# Side-chain swaps in a nanobody against UPF0122 protein GX816_03985

An aspartate flanked by leucines, in a short loop between helices, marked the centre of the site on the target, UPF0122 protein GX816_03985 from Erysipelotrichia. The binder was a nanobody of 118 residues. All structures and binding outcomes here were computed predictions, and none was measured in an experiment.

Target sequence: MKDNLALTKKYSELLDYYGSLLTISQKQIMSDYYLLDLSLSEISDNLKISRSAVLDTIRKASSKLESFETKMRLIEHFKSSKEKHDGMALSAIKELEGKVKNGI

Starting nanobody: EVQLQESGGGLVQAGGSLRLSCAASGSISSFRSMGWYRQAPGKQREVVAVIHSSGLTYYVDSVKGRFTISRDNAKNTVYLQMNSLKPEDTAVYYCNVRDKEDPDLSEWGKGTLVTVSS

Modelled complex:
């Protein structure tokens, strides 16, 4: 109920591009919640912090990720560039995108 | 309550392949996500792969490019295709499902042993 599939897709993509800009704790909790589909209770138990602390971290990290895309627009630019190019140019764009997702 | 039955484990040489199956007693369309976890002796259970109802997939880095998670809604079954197996993949593999409506409600299979010899 708290999650839907659109949010999972959104934050999975944001984490791919910007996850390295989060703190270790923020990235782990966001990955647990959106990528591994763990419940708040499971994350709370695993990390031995309150459910409200987990939720607060998710909210803050989500806001950070959205702000990064608002300011940097990496997802938007790569999507547009891949649509406008083919051949060797497309291959080069995809290679650069892969390096960005790996934190280079 | 949904019952989960894993199958397809066994002994295989390094470089080989196995396909794990997890059959559910009810419709898998009622789940937000389904996944495979593994536990090697003396280690904590770790995620291997998750497939979301949207089709979005997640893999732990150590299996990316070698393992593929998939589902067949008509057969109420989730699969893990494991290629290029390594001795470090040796573990008991567990199937897990997570409910759409109750995020704290999940079910686990009993596990199937995969042994990869060198």

Numbering is sequential along each chain and follows no antibody scheme. In the starting model, all three of the binder's CDR loops met that aspartate, target D37. Each variant was made from the running best, which at first was the starting design.

## D104S

Binder D104, in CDR3, hydrogen-bonded to target S39. After its swap to serine, the binder showed a predicted loss in affinity relative to the running best. The variant could not be placed on the target with confidence. Serine is shorter and uncharged, so this position may have needed an acid's reach or charge.

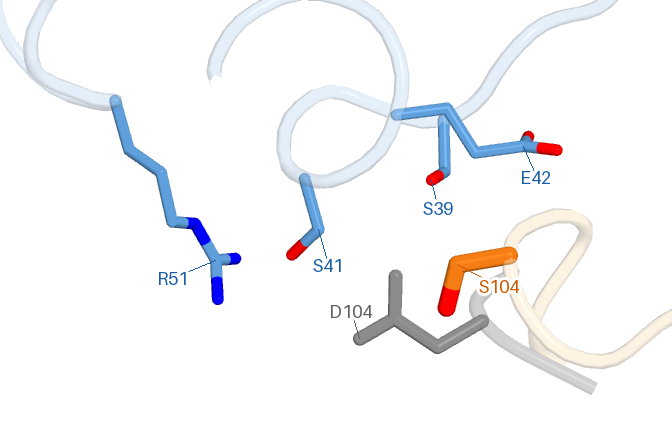
D104S laid onto the earlier pose, with the old side chain gray, the new one orange and target S39, S41, E42 and R51 blue. Each close-up shows one of several predicted models, with close polar atoms joined by dashes; the text goes by what most predictions agree on, which may be fewer bonds.

## R32F and Y58F

In the binder, R32 of CDR1 formed a salt bridge with target D37, and Y58 of CDR2 lay against target L35 and L36. Once both became phenylalanine, the modelled interaction weakened. No reliable pose emerged. Losing the charge pair was a plausible cause, though the missing tyrosine hydroxyl could also have mattered.

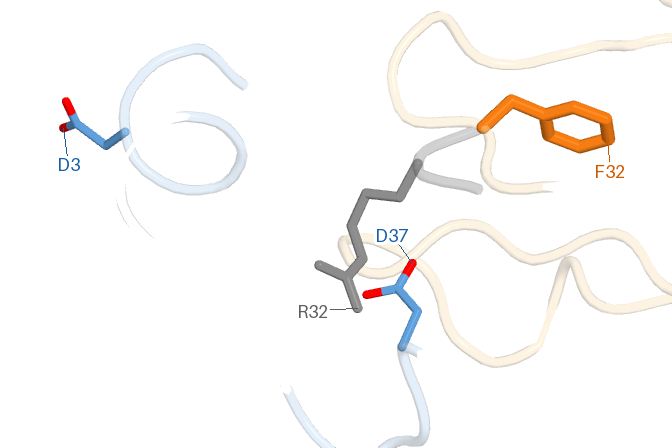
R32F with target D3 and D37.

## L56H, R98I and D104R

Binder L56 in CDR2 touched target T8. In CDR3, R98 rested on target D37 and L38 and paired with E42, while D104 bonded to target S39. With histidine, isoleucine and arginine in their respective places, the binder was predicted to underperform the running best by a wide margin. Its placement was uncertain. The swaps removed a positive charge beside target E42 and added one near target R51, and either could have hurt.

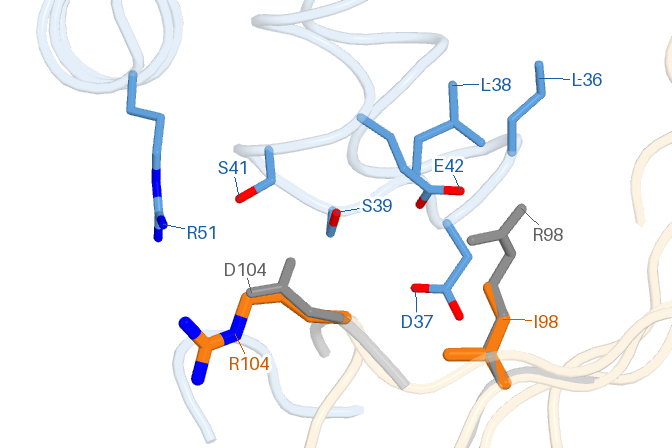
R98I and D104R laid onto the earlier pose, with target D37, L38, S39, E42 and R51.

## S33G

Binder S33, in CDR1, sat against target D37 and hydrogen-bonded to it. The S33G variant showed greatly reduced predicted binding and had no dependable pose. Glycine has no hydroxyl to offer a carboxylate and also loosens the backbone, so the loss probably reflected one or both effects.

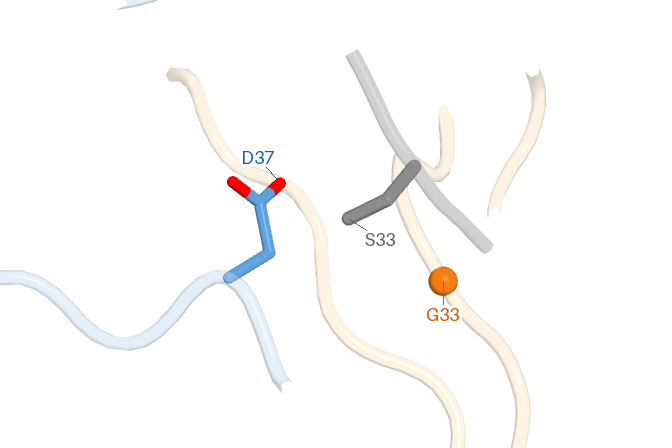
S33G with target D37.

## H52F and S106E

Binder H52, in CDR2, hydrogen-bonded to the backbone of target L35 and touched D37, whereas S106 in CDR3 had no lasting contact. After H52F and S106E, predicted affinity fell far below that of the running best. The model gave no trustworthy arrangement. Phenylalanine cannot make histidine's hydrogen bond, which may explain the drop, but the glutamate was not tested separately.

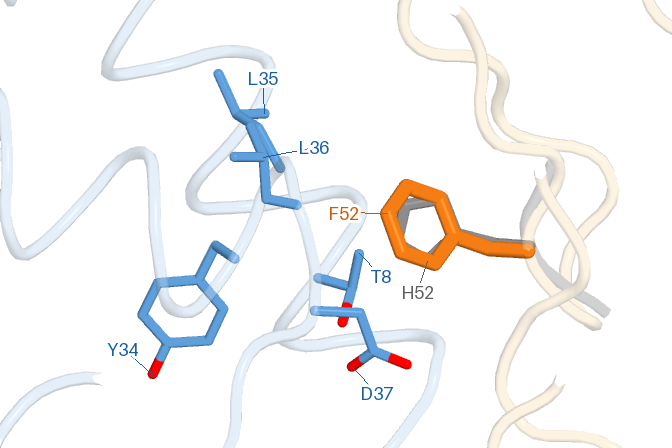
H52F laid onto the earlier pose, with target T8, Y34, L35, L36 and D37.

## S53N

Binder S53, in CDR2, only grazed target L5. Once asparagine was introduced, the computed interaction weakened. The variant's pose was uncertain, and so faint an original contact did not explain the loss.

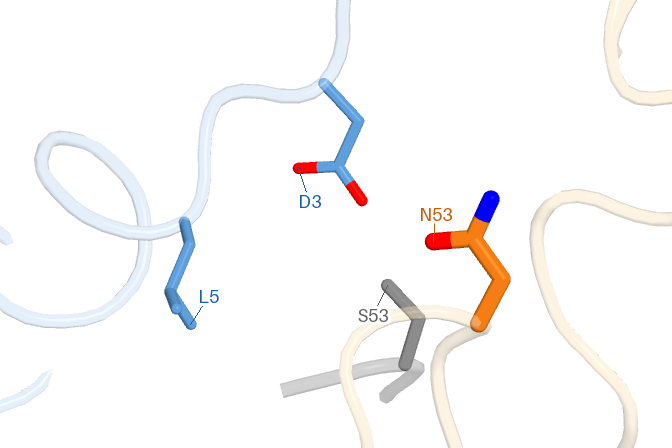
S53N with target D3 and L5.

## R32W, S33R and Y58V

Binder R32 and S33 both held target D37, and binder Y58 covered target L35 and L36. With tryptophan, arginine and valine in their places, the binder fell far short of the running best in predicted binding. No pose was convincing. Arginine may have been too large for the serine's space, although the other swaps also removed a salt bridge and an aromatic surface.

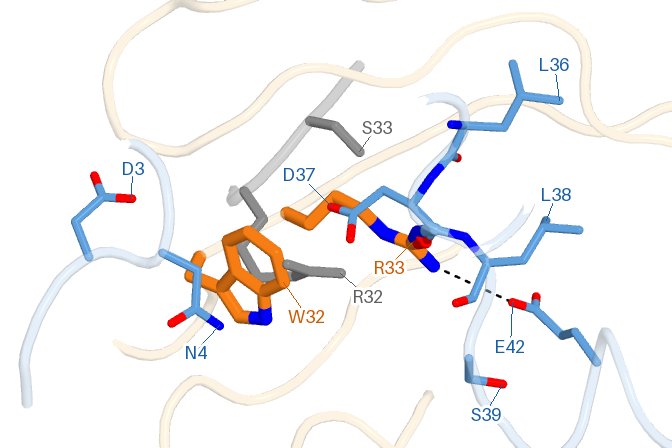
R32W and S33R with target D3, N4, L36, D37, L38 and E42.

## Y58F and R98Y

Binder Y58 leaned on target L35 and L36, and binder R98 met target D37, L38 and E42. The variant carrying Y58F and R98Y showed sharply reduced binding in the prediction and could not be positioned reliably. Like the earlier isoleucine, tyrosine at 98 could not form a salt bridge with target E42, a likely but unisolated cause.

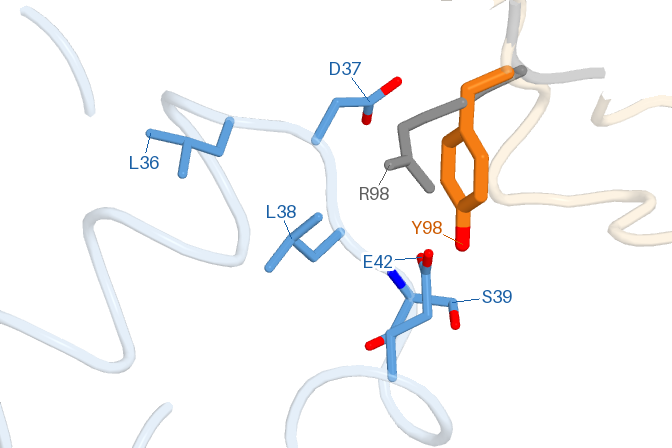
R98Y laid onto the earlier pose, with target L36, D37, L38, S39 and E42.

## R32K and E101Y

Binder R32 paired with target D37, while E101 in CDR3 had no regular partner. After R32K and E101Y, the binder showed a large loss in expected affinity, with no settled pose. Lysine kept the positive charge, so either arginine's broad, forked tip mattered or the tyrosine carried its own cost.

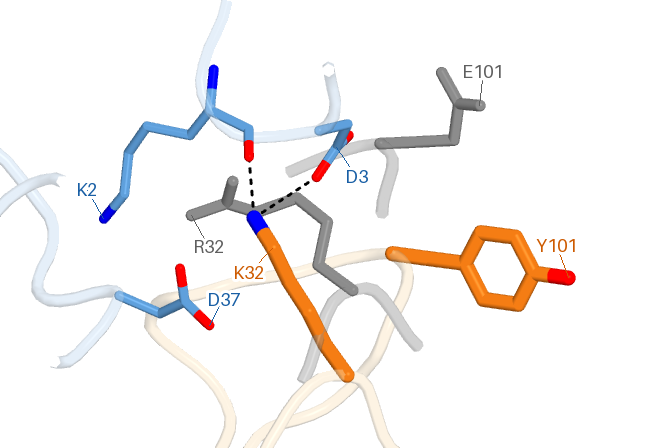
R32K and E101Y with target K2, D3 and D37.

## L56E

The running best was still the starting design, whose L56 rested on target T8. Once glutamate replaced it, the predicted interaction strengthened, and the swap was carried forward.

E56 only brushed target K9, but contacts shifted elsewhere. The binder's framework residues Y37 and V47 settled against target L38, and its V50 met target L36. Binder S54 eased off target L5, and binder Y58 off target L36. Attraction to the lysine may have encouraged a better seating of the nanobody.

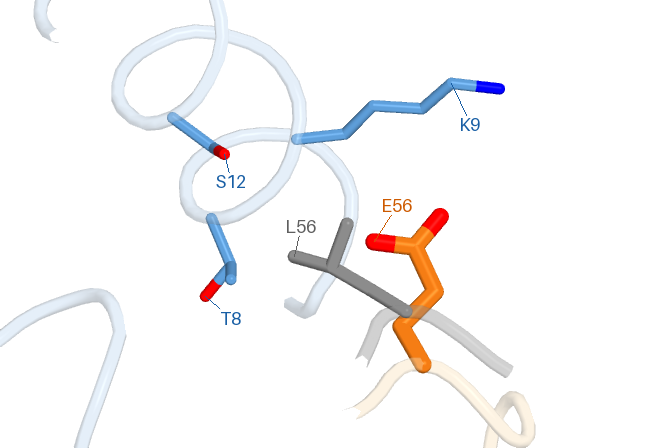
L56E with target T8, K9 and S12.

## S54D and R98K

Binder S54, in CDR2, now scarcely reached target L5. Binder R98 lay on target D37, bonded to its backbone and paired with target E42. With S54D and R98K in place, the binder was predicted to outperform the running best, and both swaps were kept.

D54 touched target L5 and formed a salt bridge with K9. K98 lost the backbone bond but retained the other contacts. Binder Y37 and D104 gained hydrogen bonds to target E42 and S41, respectively, and binder P103 met target S39. The new charge pair plausibly helped, though neither swap was tried alone.

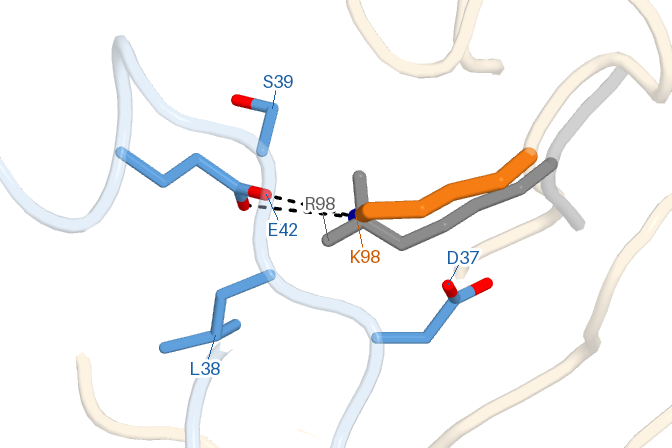
R98K with target D37, L38, S39 and E42.

## M34A, D104E and L105I

Binder D104 now bonded to target S39 and S41 and paired with R51. Neither M34 in CDR1 nor L105 in CDR3 consistently touched the target. The variant with M34A, D104E and L105I showed improved predicted binding and became the running best.

E104 kept the aspartate's bonds, nestled against both serines and reached the backbone of target L40 and S41. A34 and I105 still made no steady contact. Binder K98 gained target L38, while binder P103 drew back from target S39. Glutamate's extra length may have helped, but so may indirect effects of the other swaps.

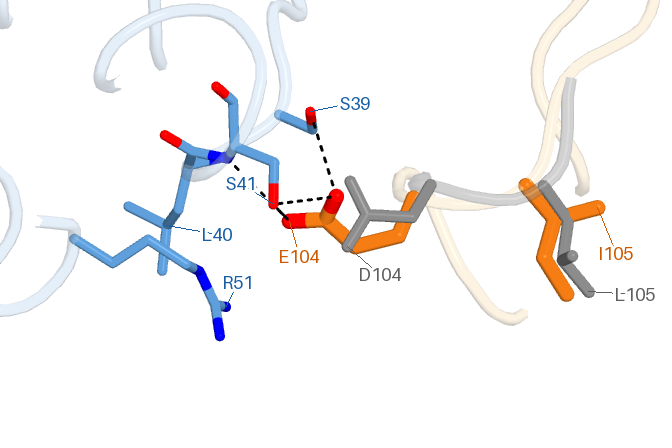
D104E and L105I with target S39, L40, S41 and R51.

## Y59D and E104D

Binder Y59, in CDR2, skimmed target L36, and binder E104 engaged target S39, L40, S41 and R51. After both became aspartate, predicted affinity was roughly level with the running best, which stayed unchanged.

D59 still skimmed the leucine, and D104 kept only its hydrogen bonds to the serines. Binder V60 and P103 gained contact with target L36 and S39, respectively, while binder Q44 lost a bond to the backbone of target D45 and binder K98 left target L38. Either acid seemed serviceable at 104, unless Y59D masked a loss.

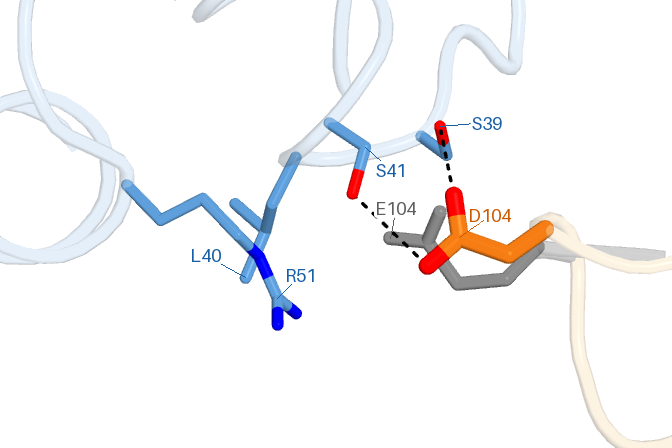
E104D with target S39, L40, S41 and R51.

## F31Y and S53W

Binder F31, in CDR1, had no stable contact, and binder S53 lay at the edge of target L5. Once F31Y and S53W were introduced, the modelled interaction strengthened, and both were carried forward.

W53 spread across target L5, T8 and K9, while Y31 found no steady partner. Binder R32 gained contact with target L5 and a hydrogen bond to T8. Binder H52 shifted its packing from target D37 to L35, and binder D54 left target L5. The broad indole probably covered helix surface that serine or asparagine could not, although a contribution from Y31 remained possible.

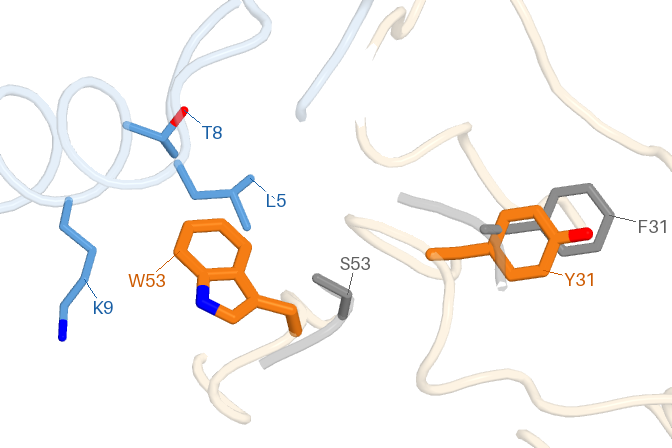
S53W and F31Y with target L5, T8 and K9.

## Y58L and E101D

Binder Y58 rested on target L35, and binder E101 just reached target D3. With Y58L and E101D in place, the binder underperformed the running best in the prediction.

L58 still met target L35, and D101 grazed target K2. However, binder V47 lost target L36, and binder E104 lost its hydrogen bond to target S39. These distant losses suggested a shift in seating that either swap could have caused.

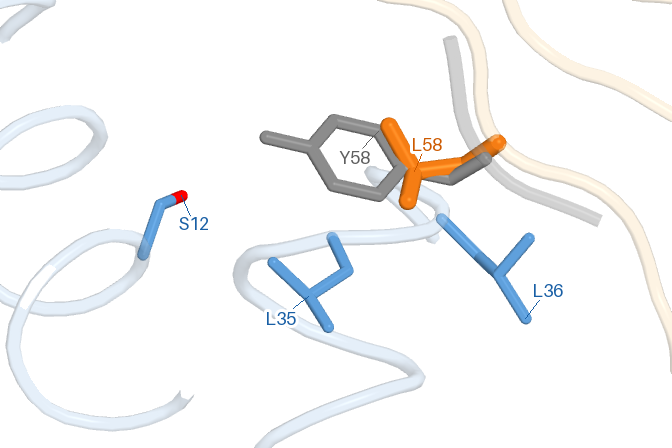
Y58L with target S12, L35 and L36.

## R32Y, Y59K and P103N

Binder R32 now linked target L5, T8 and D37, while binder Y59 and P103 lightly touched target L36 and S39, respectively. The variant with R32Y, Y59K and P103N showed much weaker computed binding.

Y32 held no steady contact, K59 brushed target L36, and N103 brushed target M1. Binder S33 lost its packing against target D37, and binder Y37 let go of target L38 and E42. Binder Y31 reached target L5 and binder K100 paired with target D37, apparently without compensating. Removing the arginine was the likeliest cause.

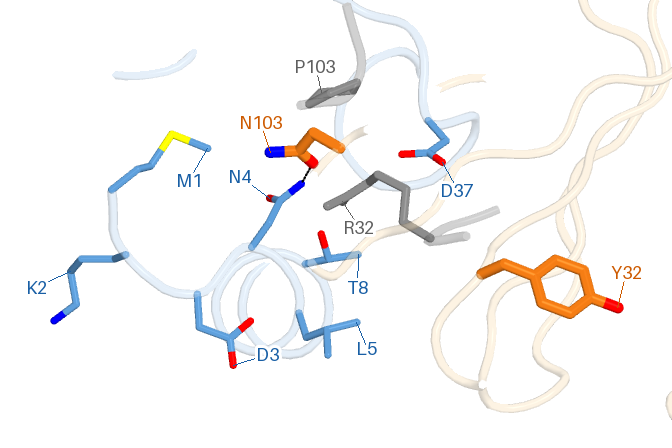
R32Y and P103N with target M1, L5, T8 and D37.

## R32K, H52F and K100N

Binder R32 engaged target L5, T8 and D37, binder H52 held target L35 and its backbone, and K100 in CDR3 lay on target L5. After R32K, H52F and K100N, the binder showed a steep predicted loss in affinity relative to the running best.

K32 kept the salt bridge and packing but not the hydrogen bond to target T8. F52 lay against target L5, T8 and D37 without the backbone bond, and N100 hardly reached target N4. Binder W53 also lost target T8 and K9. R32K and H52F had each appeared in an earlier large loss, suggesting that similar charge or shape could not replace specific hydrogen bonds, though neither was isolated.

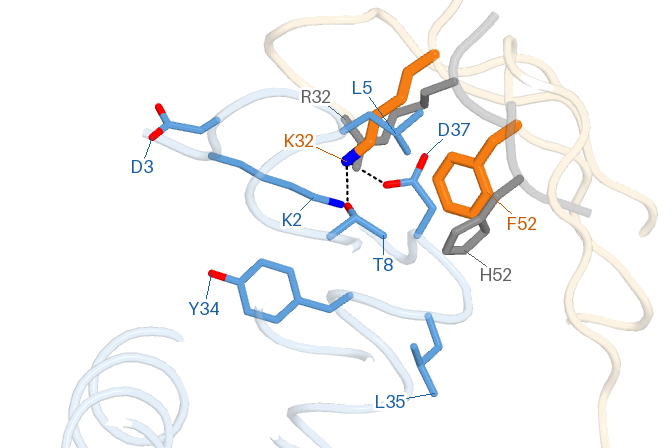
R32K and H52F with target L5, T8, Y34, L35 and D37.

## The final design and what the target wants

The overall best was the variant that added F31Y and S53W, carrying with them M34A, S54D, L56E, R98K, D104E and L105I. It was predicted to bind far better than the starting design, and its interface was modelled with confidence.

Final nanobody: EVQLQESGGGLVQAGGSLRLSCAASGSISSYRSAGWYRQAPGKQREVVAVIHWDGETYYVDSVKGRFTISRDNAKNTVYLQMNSLKPEDTAVYYCNVKDKEDPEISEWGKGTLVTVSS

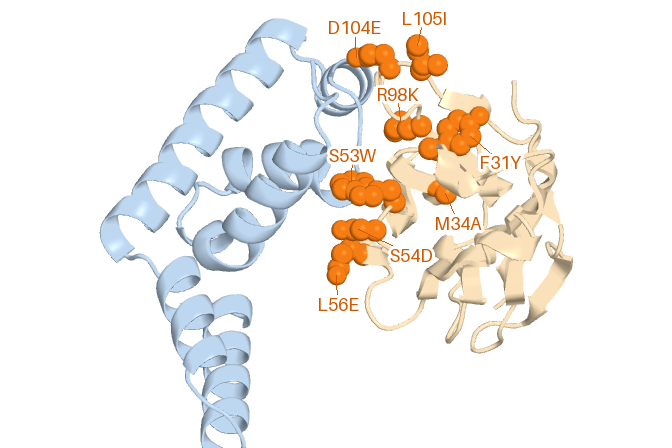
The whole final complex, with the target pale blue, the binder pale orange and side chains that differ from the start as orange spheres.

The predictions favored a polar grip around target D37: arginine at binder position 32, serine at 33, and histidine at 52 bonding to the neighbouring backbone. They also favored complementary charges, with a base at binder 98 for target E42, an acid at binder 104 for target S39, S41 and R51, and acids at binder 54 and 56 near target K9.

Around this core, the favored design laid tryptophan at binder 53 across target L5, T8 and K9, and used binder Y37, V47, V50 and Y58 to cover target L35, L36 and L38.

The predictions argued most directly against glycine at binder 33, asparagine at 53 and serine at 104. On the evidence of combined swaps only, they also discouraged replacing binder R32, H52 or Y58, or removing the positive charge at 98.